# Design review: a nanobody against an Arthromitus ubiquitin-like domain

The target, a ubiquitin-like domain-containing protein from unclassified Candidatus Arthromitus, or possibly one domain of it: MVYIQVCIPEKNRIYDFKISTQLNIATLKSLILEAVYNVKYDNEFIRENYLFLSFNDNKKLEDDLTIDDYAIHNGEKFLLI

The starting nanobody: QVQLQESGGGTVQPGGSLKLSCSAAPELTFGNSIVGWFRQAPGQEREFVAGIDWAGGELYYADSVKGRFTISRDNAMNAVYLQMNSVKAEDTAVYYCAAIVLSSGGRPESFRTYWGQGTQVTVSS

Predicted starting complex, target first:
């Protein structure tokens, strides 16, 4: 489990999440979107319309990789656009 | 107080081109920020279109516009541009410029997104 912060520009807010490090980025985006917008999108729609970026290096995180693949630690901040 | 100003919207034919501009007030600095464009069609959520990592210069595109739209910047003019080519009816929307200001060093101090007022793009024959 890791704690992360996710910035959502449309909401102009930062959201805190406790997540499994074994989640892939596609699943993580889906969980965040469901929690914030109360909407279940399919993975293709999410892939086409939402990017997950690390604040630390402004790098796009790839959908098929996991939190573990990126060596993410507690308190790390991300942008979902 | 509006810190971002869009221009260049209008009516364009399918397959045509249009260039949008966004300029920032001088007090809004883009240091550690992502600056770019979002759009909203009637009855839909506002969606990301394209952005630029101001410090590193990396460009981001939504898959729906890749290969058709190009984002660019002019640091001297404190401006960001969206070149829209091969436009489709589905590109009809209000386009908003946004600056997503990040904390120095990537740490949260005060995350803030600044929005322009929007400029209408209509794709019709």
């Amino acid at each position: 489990m890791v704690y992360i912060q996710v910035c959502i520009p449309e909401k102009n807010r930062i959201y805190d999440f406790k997540i499994s490090t074994q989640l892939n980025i596609a699943t993580l985006k889906s969980l965040i979107l469901e929690a914030v917008y109360n909407v279940k999108y399919d993975n293709e729609f999410i892939r086409e319309n939402y990017l997950f970026l690390s604040f630390n290096d402004n790098k796009k995180l790839e959908d098929d990789l996991t939190i573990d693949d990126y060596a993410i630690h507690n308190g790390e901040k991300f942008l979902l656009i | 107080q509006v810190q971002l100003q869009e221009s260049g919207g209008g009516t364009v034919q399918p397959g045509g081109s249009l260039k949008l501009s966004c300029s920032a007030a001088p007090e809004l600095t883009f240091g550690n920020s992502i600056v770019g464009w979002f759009r909203q069609a009637p009855g839909q959520e506002r969606e990301f279109v394209a952005g630029i990592d101001w410090a590193g210069g990396e460009l981001y595109y939504a898959d729906s516009v890749k290969g058709r739209f190009t984002i660019s910047r002019d640091n001297a003019m404190n401006a960001v541009y969206l070149q829209m080519n091969s436009v489709k009816a589905e590109d009809t929307a209000v386009y908003y410029c946004a600056a997503i200001v990040l904390s120095s060093g990537g740490r949260p101090e005060s995350f803030r997104t600044y929005w322009g007022q929007g400029t209408q793009v209509t794709v019709s024959s």

The site spans the target's C7 to I14 stretch, the strand residues L51, L53, K77, L79 and I81, the F55 to K60 loop, and helical residues around E48. The binder meets it with CDR3, CDR2 and its framework, numbered sequentially along the chain. All structures and binding effects here are computed predictions, not experimental measurements. Each step mutates the reference, meaning the best design so far, and is compared with it.

## CDR3 and the target's F55 loop

Step 1 is L102K+G105S+E109S, and the predicted hold on the target is looser. All three positions lie in CDR3, where L102 rests against target F55 while G105 and E109 have no lasting contact. The variant has no reliable pose, so the loss cannot be traced to one mutation. The starting design remains the reference.

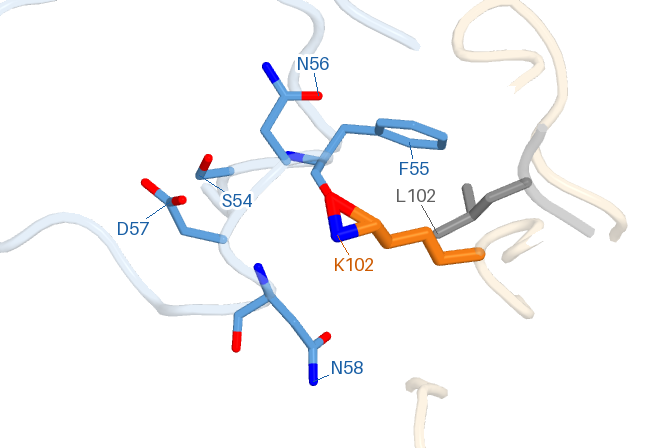
L102K beside target F55 to N58, with the old side chain gray, the new one orange and target residues blue. Each close-up shows one of several predicted models, with close polar atoms joined by dashes; only those that persist from model to model count as bonds in the text.

In step 2, the model suggests that F30G+L102K+E109S raises affinity. Lysine keeps leucine's contact with target F55 and adds hydrogen bonds to the F55 backbone and to N58, plausibly because it pairs a greasy stem with a polar tip. Binder S109 grazes target K77, and position 30 in CDR1 has no steady contact before or after. Step 1 shares two of these mutations, so either G105S hurts there or F30G helps here, or both. All three mutations enter the reference.

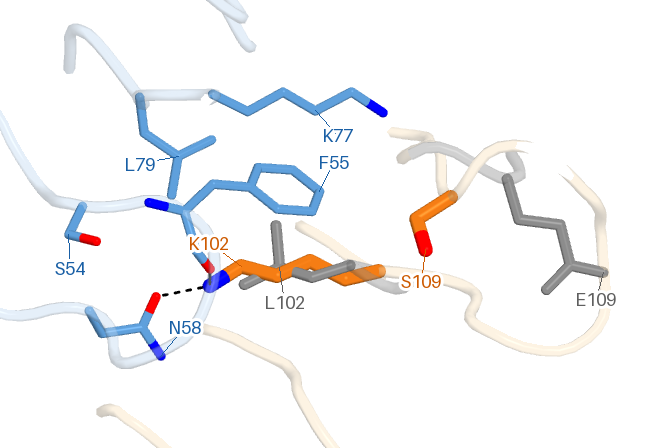
L102K and E109S with target F55, N58, K77 and L79.

Step 3, K102R, gives a variant predicted to bind worse, and it is set aside. Arginine makes the same contacts with target F55 and N58. Elsewhere, binder N32 gains a hydrogen bond to the F55 backbone and binder S64 loses one to target N49. The broader tip may fit less well, but the contacts offer no clear explanation.

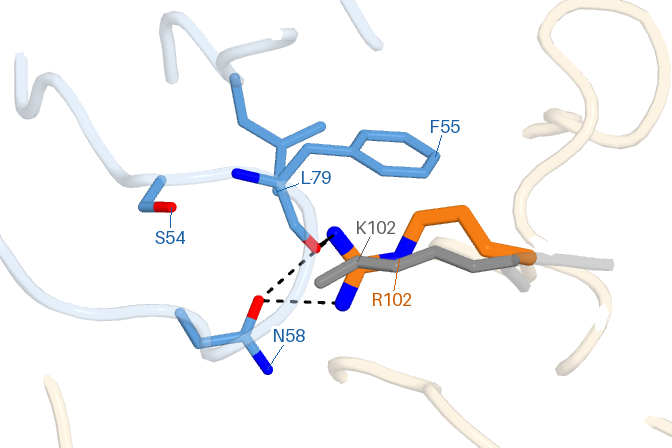
K102R with target S54, F55, N58 and L79.

## The surface around target P9

Following I100F+F111I in step 4, the binder is expected to bind far more weakly. In the reference's CDR3, I100 leans on target P9, and F111 lies against target C7, P9, N12, R13, I14 and F55. No dependable pose emerges for the variant, which is dropped. Losing the broad ring at 111 is a plausible cause, as is crowding at 100.

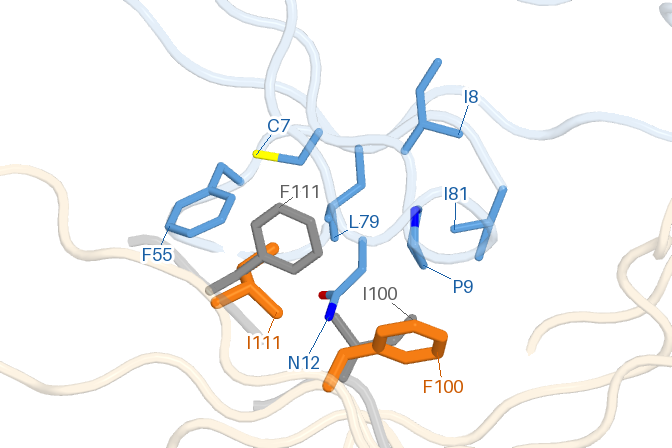
F111I and I100F overlaid on the reference pose, near target C7, P9, N12, F55 and L79.

With D53N+K102L+T113I in step 5, affinity will probably stay about the same. In CDR2, N53 keeps aspartate's hydrogen bond to target N58. Binder L102 gives up lysine's hydrogen bonds and lies against target F55 and K77. In CDR3, I113 touches target C7 and N12 but loses threonine's hydrogen bonds to P9 and N12. The pose shifts, bringing binder N32 and I34 onto target F55, which may offset the losses. The reference stands.

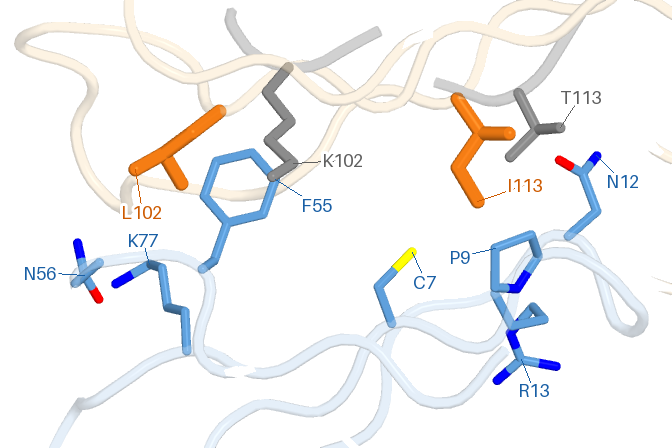
T113I and K102L with target C7, P9, N12, F55 and K77.

Step 6 makes F111W, and the modelled grip loosens. Tryptophan retains phenylalanine's partners and also reaches target I8. However, binder T113 loses its hydrogen bond to the target P9 backbone, and binder W115 leaves target E10. The larger ring seems to gain contact at its neighbours' expense, and F111 stays.

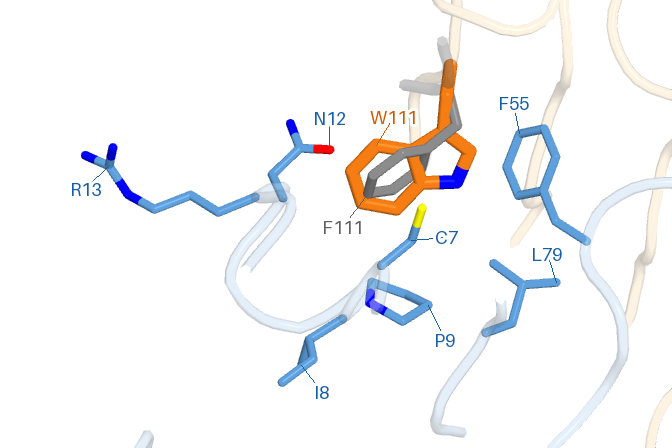
F111W among target C7, I8, P9, N12, R13 and F55.

For step 7, the model puts affinity higher with T113S. Serine preserves threonine's contact with target P9, its hydrogen bond to the P9 backbone and its main-chain bond to target N12. It adds another hydrogen bond to N12, and binder W115 settles against P9. Shedding the methyl group may give the hydroxyl more freedom to orient. S113 joins the reference.

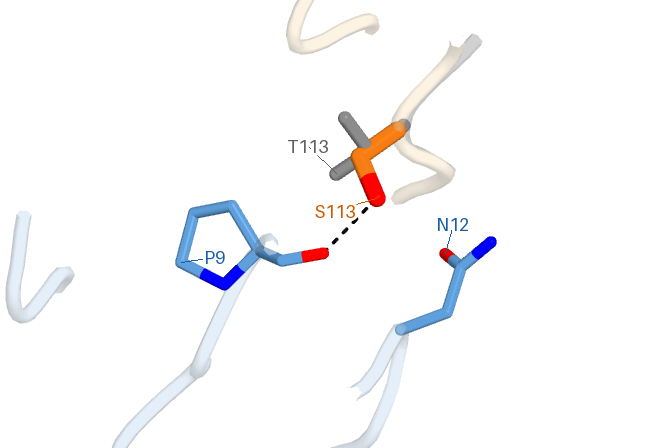
T113S with target P9 and N12.

## Contacts around target F55 and K77

Step 8, S109R, brings neither gain nor loss in predicted binding. Binder S109 now bonds to target K77 through its main chain, and arginine keeps that link while reaching target F55 and hydrogen bonding to N56. Confining a long, flexible side chain may cost as much as these contacts return. Serine is retained.

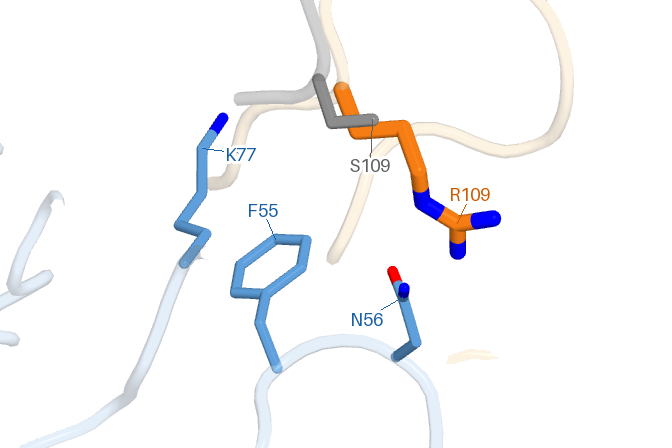
S109R with target F55, N56 and K77.

After Y60F+S110R+F111V in step 9, computed binding is much weaker, with no trustworthy pose. In the reference, Y60 of CDR2 covers target L51, L53 and N58 and hydrogen bonds to the N58 backbone, while S110 of CDR3 only brushes target I14, F55 and K77. The variant removes a hydroxyl, puts a positive charge near K77 and shrinks the ring at 111 to a short branch. The last change echoes step 4, but none is isolated, and none is kept.

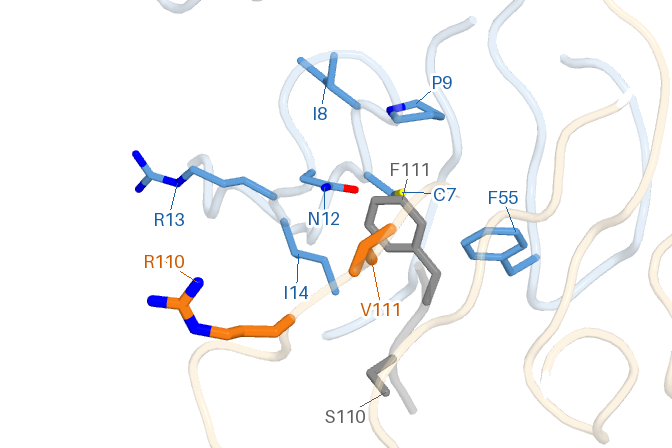
F111V and S110R near target C7, P9, N12, R13, I14 and F55.

With K102Q in step 10, affinity will probably fall sharply. The model finds no convincing pose to replace the one in which lysine engages target F55 and N58. Glutamine can donate hydrogen bonds, but it is uncharged and has a shorter nonpolar stem, so it may match neither lysine's bonding nor leucine's packing. K102 stays.

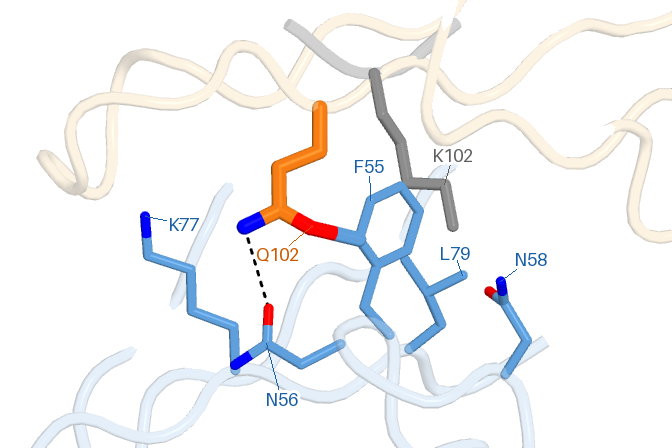
K102Q near target F55, N56, N58, K77 and L79.

## CDR2 and target N58

Step 11 is D53S, and the predicted hold tightens. Serine touches and hydrogen bonds to target N58 just as aspartate does. The difference appears in CDR1, where binder N32 gains hydrogen bonds to target N58 and the N56 backbone. A smaller, neutral side chain may let these loops settle together, and it removes a negative charge near target D57. S53 is carried forward.

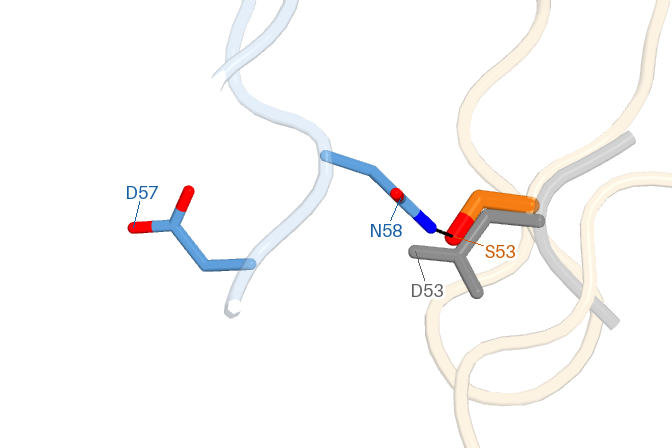
D53S with target D57 and N58.

In step 12, the model suggests that Y60I+P108D leaves affinity higher than before. Isoleucine loses tyrosine's hydrogen bond to the target N58 backbone and only skims L51, L53 and N58. Position 108 in CDR3 has no steady contact before or after. Salt bridges appear from binder E58 to target K59 and from binder D63 to target R47, while binder R46 loses a bond to target E10. A small readjustment may favor these charge pairs, though neither mutation can be credited alone. Both enter the reference.

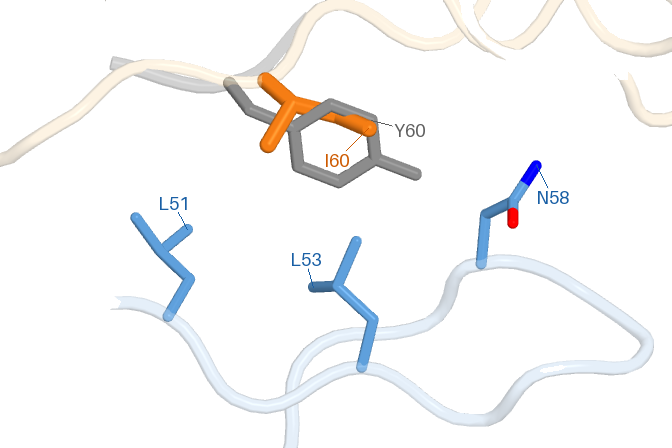
Y60I with target L51, L53 and N58.

## Across the P9 and N58 regions

Step 13, S113T, yields a variant with about the same predicted affinity. Threonine keeps the core contacts with target P9 and N12 but lacks serine's extra bond to N12. The binder's W115 also leaves P9, and its E58 loses the bridge to target K59. Serine's advantage in step 7 thus appears to depend on the rest of the binder. S113 remains.

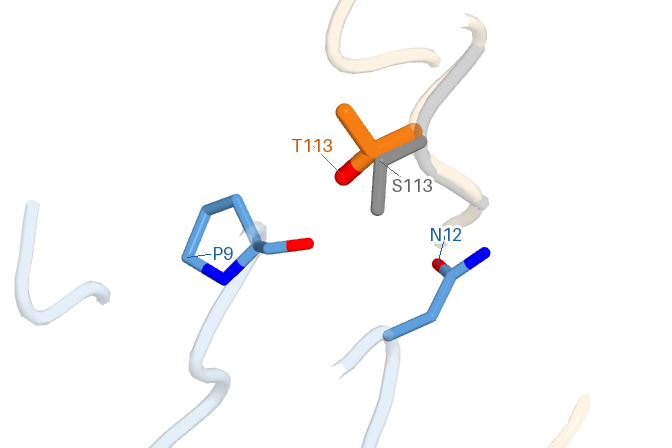
S113T with target P9 and N12.

Following S53D+S109I in step 14, the binder is expected to bind about as strongly as before. Binder D53 still hydrogen bonds to target N58 but no longer nestles against it. The binder also loses bonds from N32 to the target's N56 and N58, and its bridge to target K59. Binder I109 keeps the main-chain link to target K77 and adds contact with F55, which may compensate. The reference is unchanged.

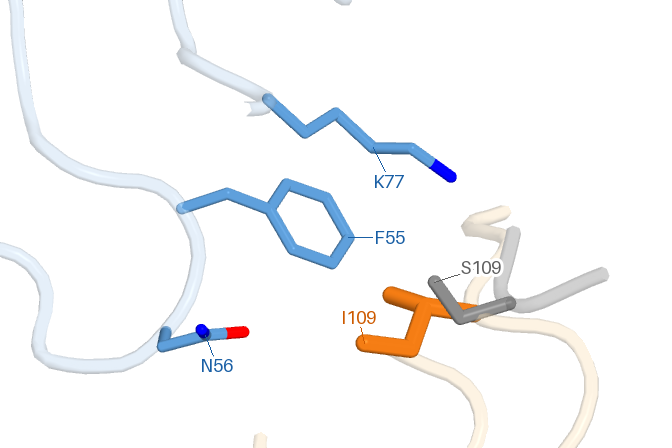
S109I with target F55, N56 and K77.

With K102P+S109P+F111S in step 15, predicted affinity drops steeply, and no pose can be assigned with confidence. Proline at 102 removes the amine that bonds to target F55 and N58. Proline at 109 constrains the main chain that meets target K77, and serine at 111 cannot cover the surface around target P9. Any of these could be responsible, and all are discarded.

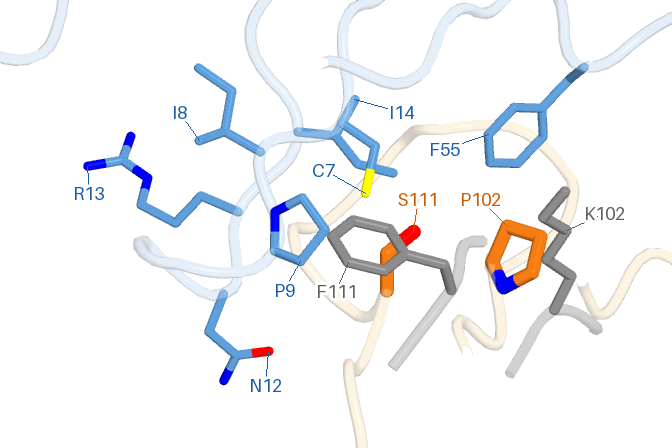
F111S and K102P near target C7, P9, N12, I14 and F55.

Step 16 is S53N+K102L, and the modelled hold is far looser. Binder N53 keeps only the hydrogen bond to target N58, while L102 touches target F55 and L79 without lysine's hydrogen bonds. Binder N32 again loses bonds to the target loop, and the bridge to target K59 goes. The same N53 and L102 are tolerated in step 5, but with I113, a different background and a shifted pose. Here little seems to replace the lost polar contacts, and the variant is dropped.

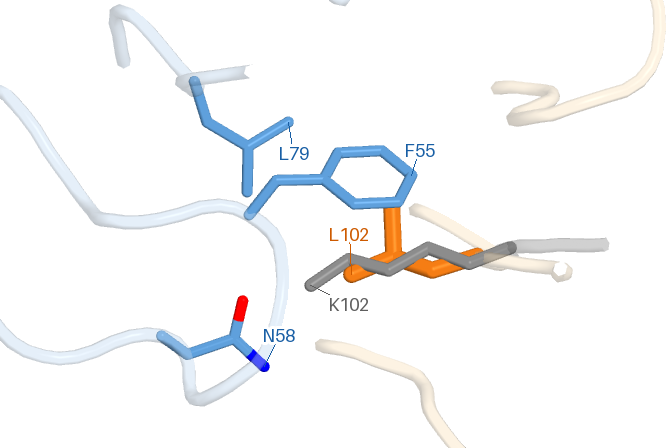
K102L with target F55, N58 and L79.

## What the target wants from a binder

The best design comes from step 12 and carries F30G+D53S+Y60I+L102K+P108D+E109S+T113S. It has a confidently modelled interface and is predicted to bind far better than the start.

Its sequence: QVQLQESGGGTVQPGGSLKLSCSAAPELTGGNSIVGWFRQAPGQEREFVAGISWAGGELIYADSVKGRFTISRDNAMNAVYLQMNSVKAEDTAVYYCAAIVKSSGGRDSSFRSYWGQGTQVTVSS

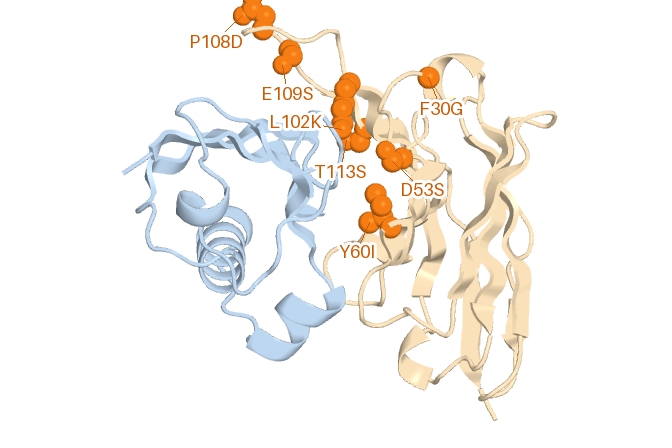
The final complex, with the target pale blue, the binder pale orange and side chains that differ from the start as orange spheres.

The predictions favor phenylalanine at binder position 111, against target C7 to I14 and F55. Tryptophan does worse, and every variant with a smaller residue there does far worse, though always alongside other mutations. Nearby, position 113 suits a small hydroxyl side chain that bonds to target P9 and N12, with serine matching or beating threonine.

At the target's F55 to N58 loop, the predictions favor lysine at binder 102 and serine at 53, a pairing that lets binder N32 join the hydrogen bonding. Position 109 bonds to target K77 through its main chain, and larger side chains show no net gain. Position 60 does not need tyrosine, at least alongside D108.

The binder's I100 on target P9, its F38 and F48 on the target's L51 and I81 surface, and its E58 and D63 facing target K59 and R47 complete the main contacts, though none is tested alone. The modelled results argue against arginine or glutamine at 102, against resizing the ring at 111, and against assuming that more contacts mean tighter binding.